User: The target is a bacterial 6-phosphogluconate dehydrogenase NADP-binding domain-containing protein.

Target sequence: MKLGMIGLGRMGGNMAERLISGGHQIVAYDSDDSAVAALAKKGASAAQSLSDVISQLDAPRTVWVMVPAGEITENTLNDLIEILDAGDTLIDGGNSNYKQSIRRAEVHIKMV

Starting minibinder: NNVIEMYTLEDLAEEFGFEAEGFEELHRKWRNGELIAEEDEEAFAEILVPLAERAMEELAKRR

Expert: All structures and binding outcomes here are predicted by computation rather than measured.

User: What happens with phenylalanine in place of the binder's Tyr7 and tyrosine in place of its Leu59?

Expert: Predicted affinity is about unchanged, so the starting design remains the reference. On the binder's strand, Phe7 keeps the backbone hydrogen bonds to target Leu90 and Asp92 and still rests against Thr89. Tyr59, in the third helix, meets Thr89 as leucine did.

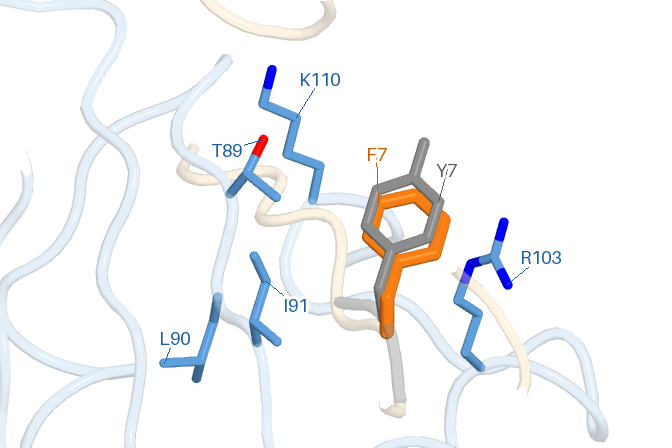
Phenylalanine in place of Tyr7 near target Thr89, Leu90 and Ile91, with the old side chain gray, the new one orange and target residues blue. Here and below, any dashes link polar atoms that lie close in one sampled model; some don't hold up in repeat predictions, and the text doesn't count them.

User: What about glycine in place of Tyr7, with isoleucine in place of Glu57?

Expert: That is a predicted loss, and the reference stands. Gly7 retains the backbone bonds but has no side chain to cover target Thr89, while binder position 57 only grazes the target's Met1 either way. Glycine's flexibility suits strands poorly, making it the likelier cause, though the swaps come together.

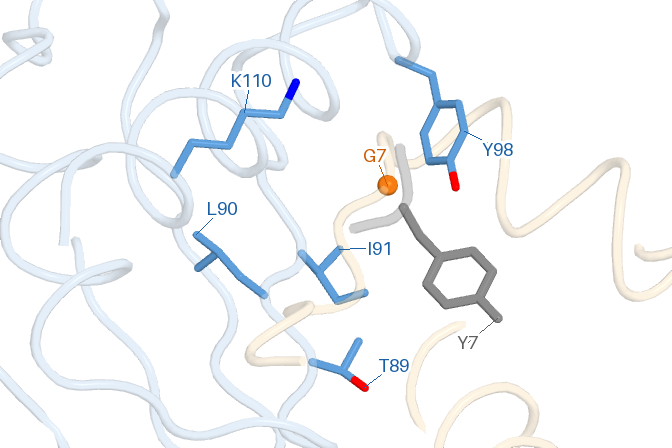
Glycine in place of Tyr7, near target Thr89, Leu90 and Ile91.

User: And tyrosine in place of Val3, with leucine in place of Met6?

Expert: Predicted affinity increases, and this candidate becomes the reference. Tyr3, in the loop before the binder's strand, keeps its backbone bond to target Gly87 and adds contact with His108. Leu6 stays against target Leu90 and Tyr98, trading Ile81 and Ile102 for Lys99. The ring's extra surface may help, but neither swap can take sole credit.

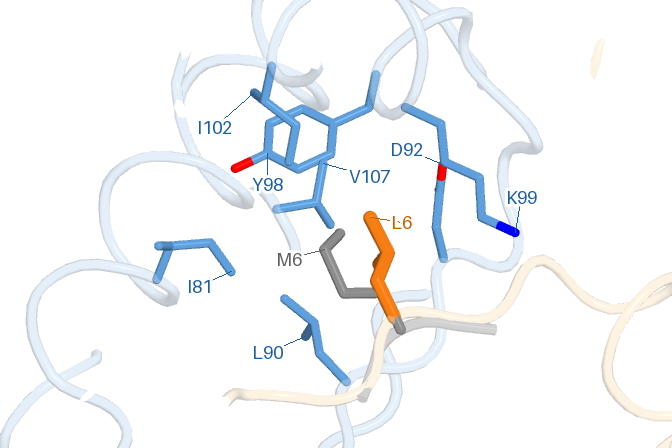
Leucine in place of Met6, among target Ile81, Leu90, Tyr98, Lys99 and Ile102.

User: How does phenylalanine in place of Tyr7 do alone?

Expert: It is computed to be neutral, and is not kept. The ring holds its contact with target Thr89 and also reaches Val112, with the backbone bonds intact. The tyrosine hydroxyl appears dispensable.

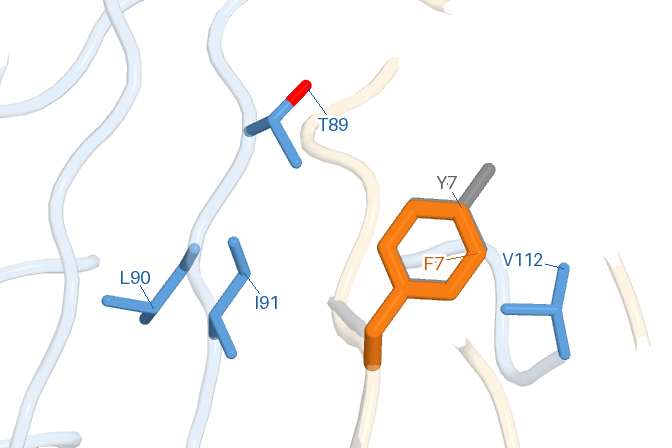
Phenylalanine in place of Tyr7, beside target Thr89 and Val112.

User: And arginine in place of Tyr7?

Expert: This swap is computed to be unfavorable, so Tyr7 stays. The backbone bonds survive, but contact with target Thr89 goes, as does a salt bridge between binder Asp11 and target Lys99. Taken with the glycine and phenylalanine candidates, this suggests that position 7 benefits from an aromatic ring lying against Thr89.

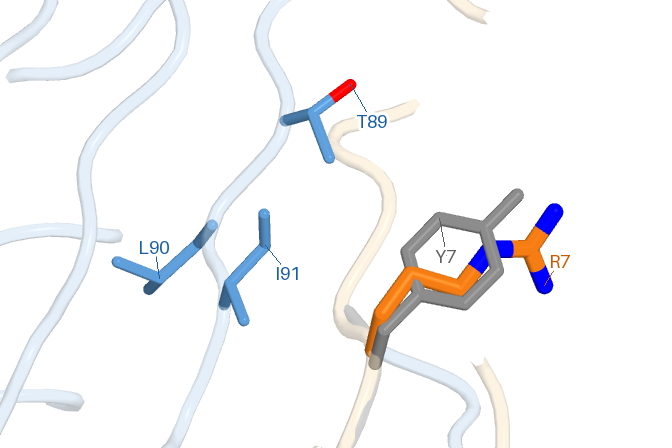
Arginine in place of Tyr7, near target Thr89, Leu90 and Ile91.

User: What does valine in place of Ala45 do?

Expert: It brings a predicted gain and gives a new reference. In the binder's third helix, alanine touches target Asn14 and Arg18, while valine also reaches Met11 and Met15. Binder Val49 picks up target Met15 too, and binder Leu51 meets Trp64. Fuller hydrophobic packing probably outweighs the polar bonds that binder Glu42 loses with target Asn14 and Arg18.

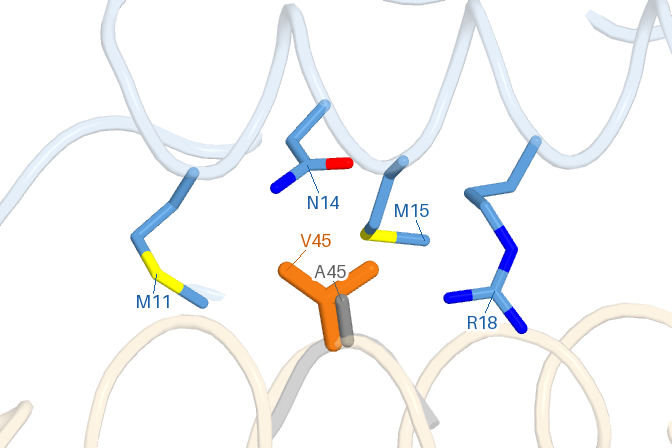
Valine in place of Ala45, against target Met11, Asn14, Met15 and Arg18.

User: How about lysine in place of Arg31?

Expert: Predicted affinity holds level, and the reference keeps arginine. Both long, positive side chains lie against target Asn95 from the binder's second helix. Lys31 adds a hydrogen bond to that residue through its backbone, to no evident benefit.

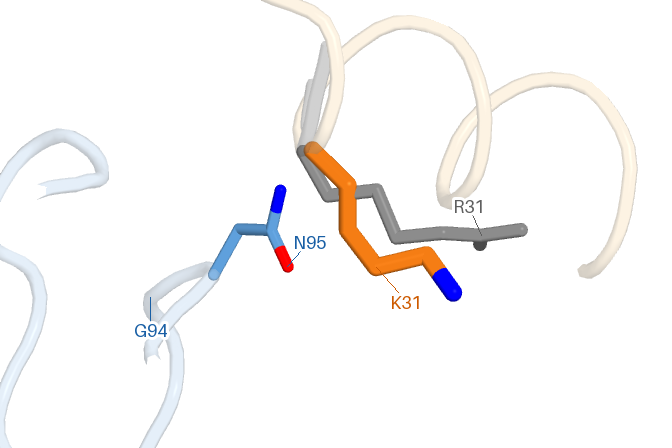
Lysine in place of Arg31, beside target Gly94 and Asn95.

User: Suppose we put methionine in place of Leu12 and tryptophan in place of Glu41.

Expert: Predicted affinity decreases, and neither swap is kept. Met12, in the first helix, preserves the contacts with target Trp64 and Ile91. Trp41, in the third, still touches target Arg10 and Met11 but cannot form glutamate's salt bridge with Arg10. Binder Leu35 and Val45 also lose target Met11 and Met15, respectively. The missing charge pair is a plausible cause, though it is not isolated.

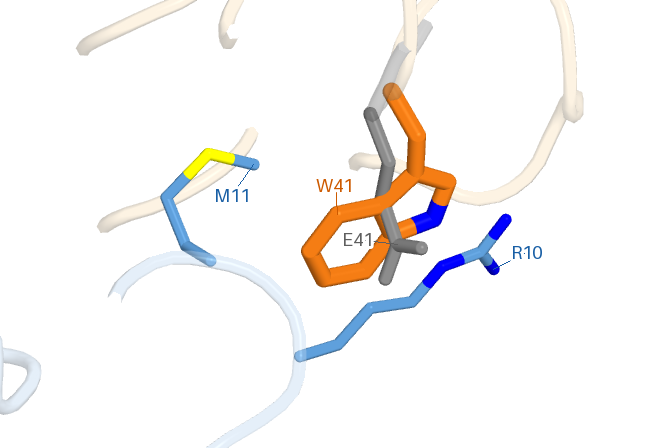
Tryptophan in place of Glu41, next to target Arg10 and Met11.

User: What about aspartate in place of Asn2?

Expert: There is no appreciable predicted change, so the reference stands. Asparagine only brushes target Ala86, whereas aspartate rests against Met111. This contact at the binder's tip seems to count for little.

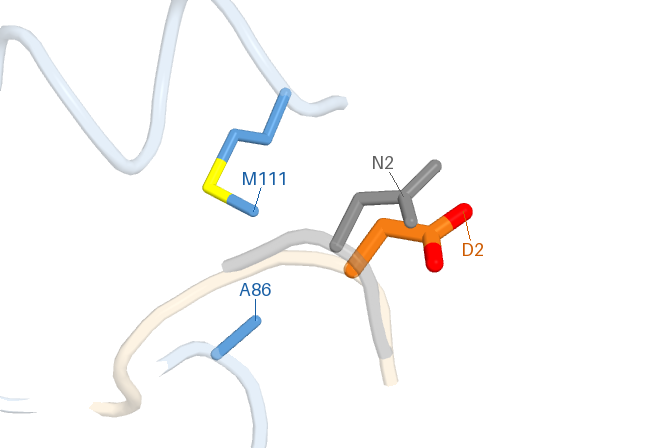
Aspartate in place of Asn2, near target Ala86 and Met111.

User: And tryptophan in place of Asn1, with leucine in place of Glu10?

Expert: The result is a large predicted loss, and both are dropped. Asn1 hardly meets the target, but Trp1 settles against its Ile81, Leu84 and Asp88, and the pose shifts. Binder Ile4 loses Ile81 and Leu84, while binder Asn2 now pairs with the backbone of target Asp88 and Leu90. Tryptophan may take over Ile4's hydrophobic site and pull the strand out of register. Binder position 10 has no stable contact before or after, though it could contribute indirectly.

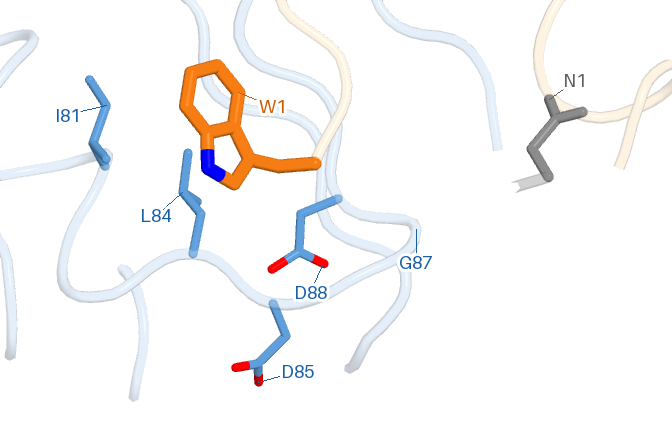
Tryptophan in place of Asn1 near target Ile81, Leu84 and Asp88, with the old binder overlaid on the new pose.

User: What comes of tyrosine in place of Leu6 and serine in place of Asp11?

Expert: The pair is computed to be favorable and becomes the reference. Tyr6 keeps target Leu90 and Tyr98, gives up Val107 and hydrogen-bonds to Asp92. Binder residues 4 and 6 both gain backbone bonds to target Lys110, so the binder's strand now pairs with target strands on both sides. In the first helix, Ser11 just skims target Val112, where aspartate has no lasting contact. The added pairing may explain the gain, but either swap could be responsible.

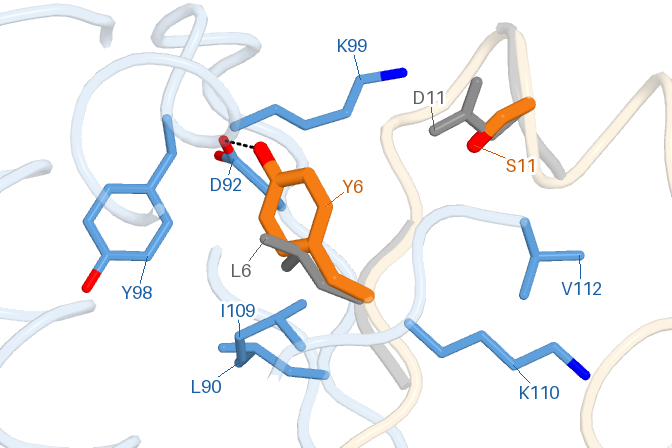
Tyrosine in place of Leu6 and serine in place of Asp11, near target Leu90, Asp92, Tyr98, Lys110 and Val112.

User: How does leucine in place of Val45 fare?

Expert: Predicted affinity barely moves, and valine stays. Leucine touches the same target residues, Met11, Asn14, Met15 and Arg18, so either medium-sized hydrophobic side chain seems to fill the site.

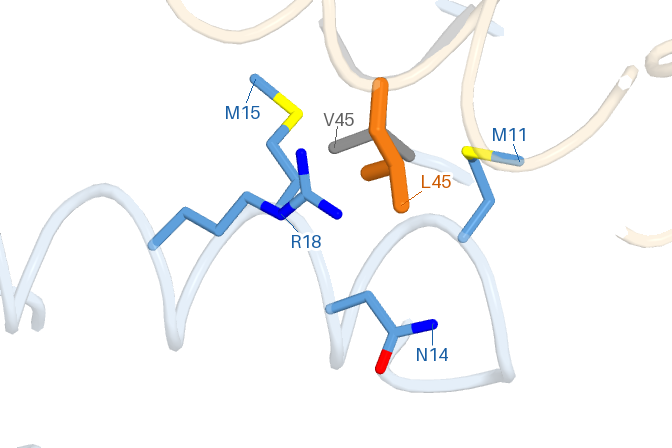
Leucine in place of Val45, against target Met11, Asn14, Met15 and Arg18.

User: And glutamine in place of Arg31, with lysine in place of Leu51?

Expert: Predicted affinity decreases sharply, leaving the reference as it is. Gln31 trades packing against target Asn95 for contact with Gly94 and hydrogen bonds to the backbone of both. Lys51, in the third helix, loses leucine's contact with target Trp64, and neighboring binder Ala52 loses Leu19. A charge probably disturbs this hydrophobic patch, although glutamine may share the blame.

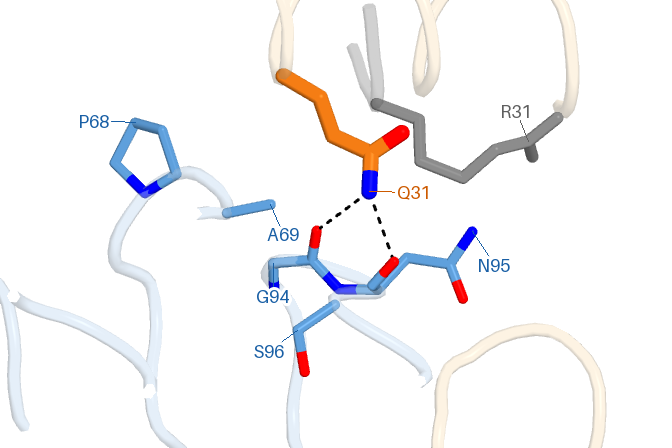
Glutamine in place of Arg31, beside target Gly94 and Asn95.

User: What about alanine in place of Glu15 and arginine in place of Phe44?

Expert: They are computed to be strongly unfavorable, and are not carried forward. Ala15, in the first helix, no longer reaches target Val112. Arg44 still touches target Met11, but binder Trp30 loses target Met66 and Pro68, and binder Leu35 loses Met11. Replacing an aromatic ring with a charge plausibly loosens this nonpolar cluster, though the two effects cannot be separated.

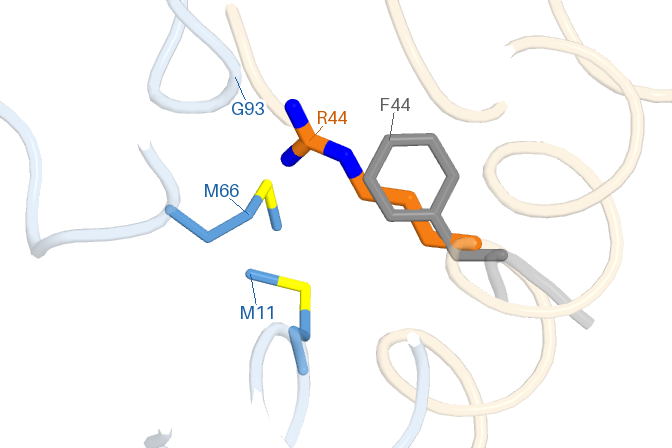
Arginine in place of Phe44, near target Met11, Met66 and Gly93.

User: What does alanine in place of Glu5 do?

Expert: It gives a predicted loss, so glutamate stays. This strand residue keeps its backbone bonds to target Asp88 and Leu90 and even adds contact with Thr89, so its own contacts do not explain the result. Binder Tyr3 loses target Ile109 and binder Ile4 loses Ile81, perhaps because alanine supports a strand less well.

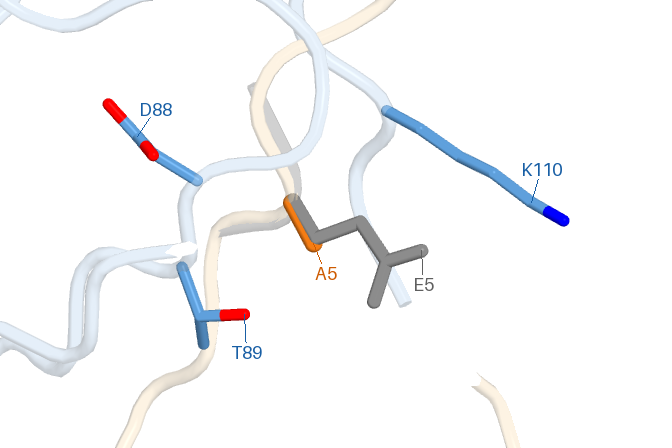
Alanine in place of Glu5, near target Asp88, Thr89 and Lys110.

User: And phenylalanine in place of Tyr3?

Expert: The swap is neutral for predicted affinity, and the reference keeps tyrosine. Phe3 lets go of target His108 but retains Ile109, Lys110 and the backbone bond to Gly87. The ring seems sufficient without its hydroxyl.

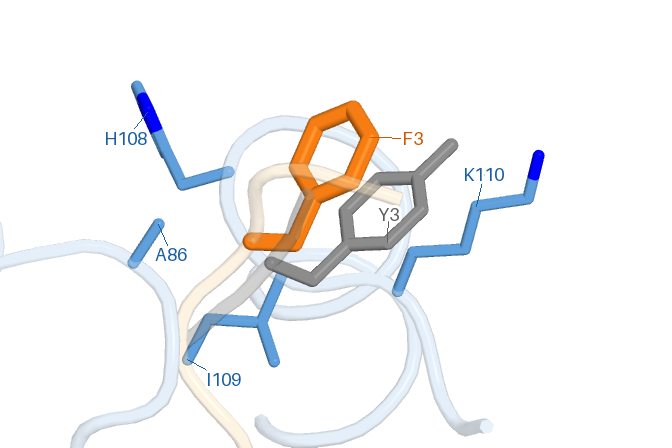
Phenylalanine in place of Tyr3, beside target His108, Ile109 and Lys110.

User: What about leucine in place of both Tyr6 and Val45?

Expert: Predicted affinity is much the same, and the reference holds. Leu45 keeps valine's four target partners. Leu6 stays on target Leu90 and meets Arg104, but gives up Tyr98 and the hydrogen bonds to Asp92 and Lys110. Since Leu45 alone is also neutral, Tyr6 and those bonds look nonessential with Ser11 present, which cautions against crediting tyrosine for the earlier gain.

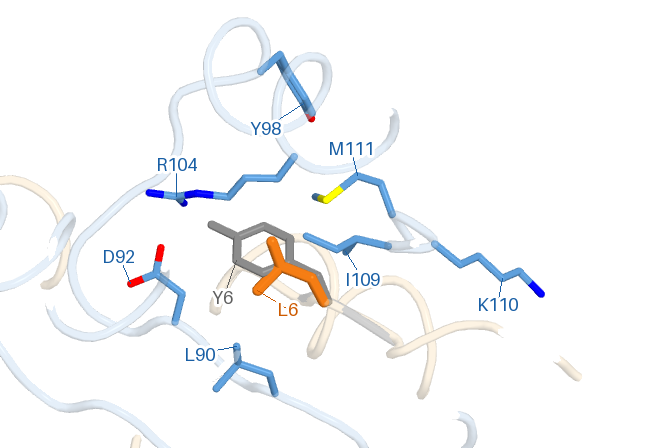
Leucine in place of Tyr6, near target Leu90, Asp92, Tyr98, Arg104 and Lys110.

User: Which design comes out best overall?

Expert: The one carrying Tyr3, Tyr6, Ser11 and Val45. It shows a large predicted gain over the start, with a confidently modelled interface.

Final sequence: NNYIEYYTLESLAEEFGFEAEGFEELHRKWRNGELIAEEDEEAFVEILVPLAERAMEELAKRR

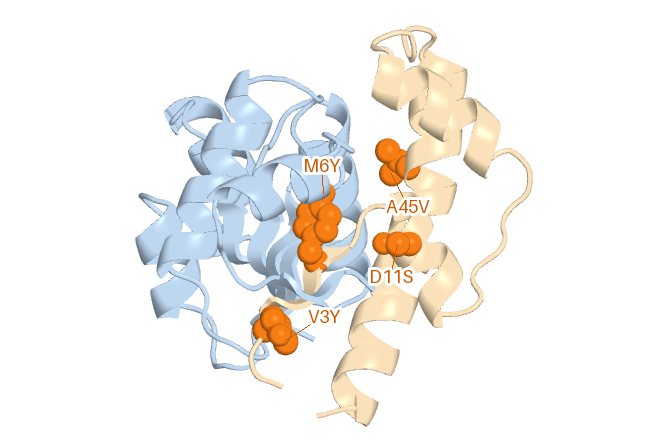
The final complex, with the target pale blue, the binder pale orange and side chains that differ from the start as orange spheres.

User: So what does this target want from a binder?

Expert: The predictions favor a strand at binder positions 4 to 7 that pairs with target Asp88, Leu90 and Asp92 on one side and Lys110 on the other. They favor aromatic rings at binder positions 3 and 7, Ile4 against target Ile81 and Leu84, and glutamate over alanine at 5. Position 6 takes leucine or tyrosine, with serine at 11.

In the helices, they favor valine or leucine at binder position 45, against target Met11 and Met15. Binder Trp30, Leu35 and Phe44 gather around target Met11, while binder Leu9, Leu12, Leu51 and Ala52 cover target Trp64. The favored designs also keep binder Glu41 paired with target Arg10, and arginine or lysine at 31 against target Asn95.

The predictions argue against arginine at binder position 7. Less certainly, since these come in paired swaps, they disfavor glycine at 7, positive charges at 44 or 51, losing the acid at 41, and a bulky hydrophobic residue at 1 that competes for Ile4's site.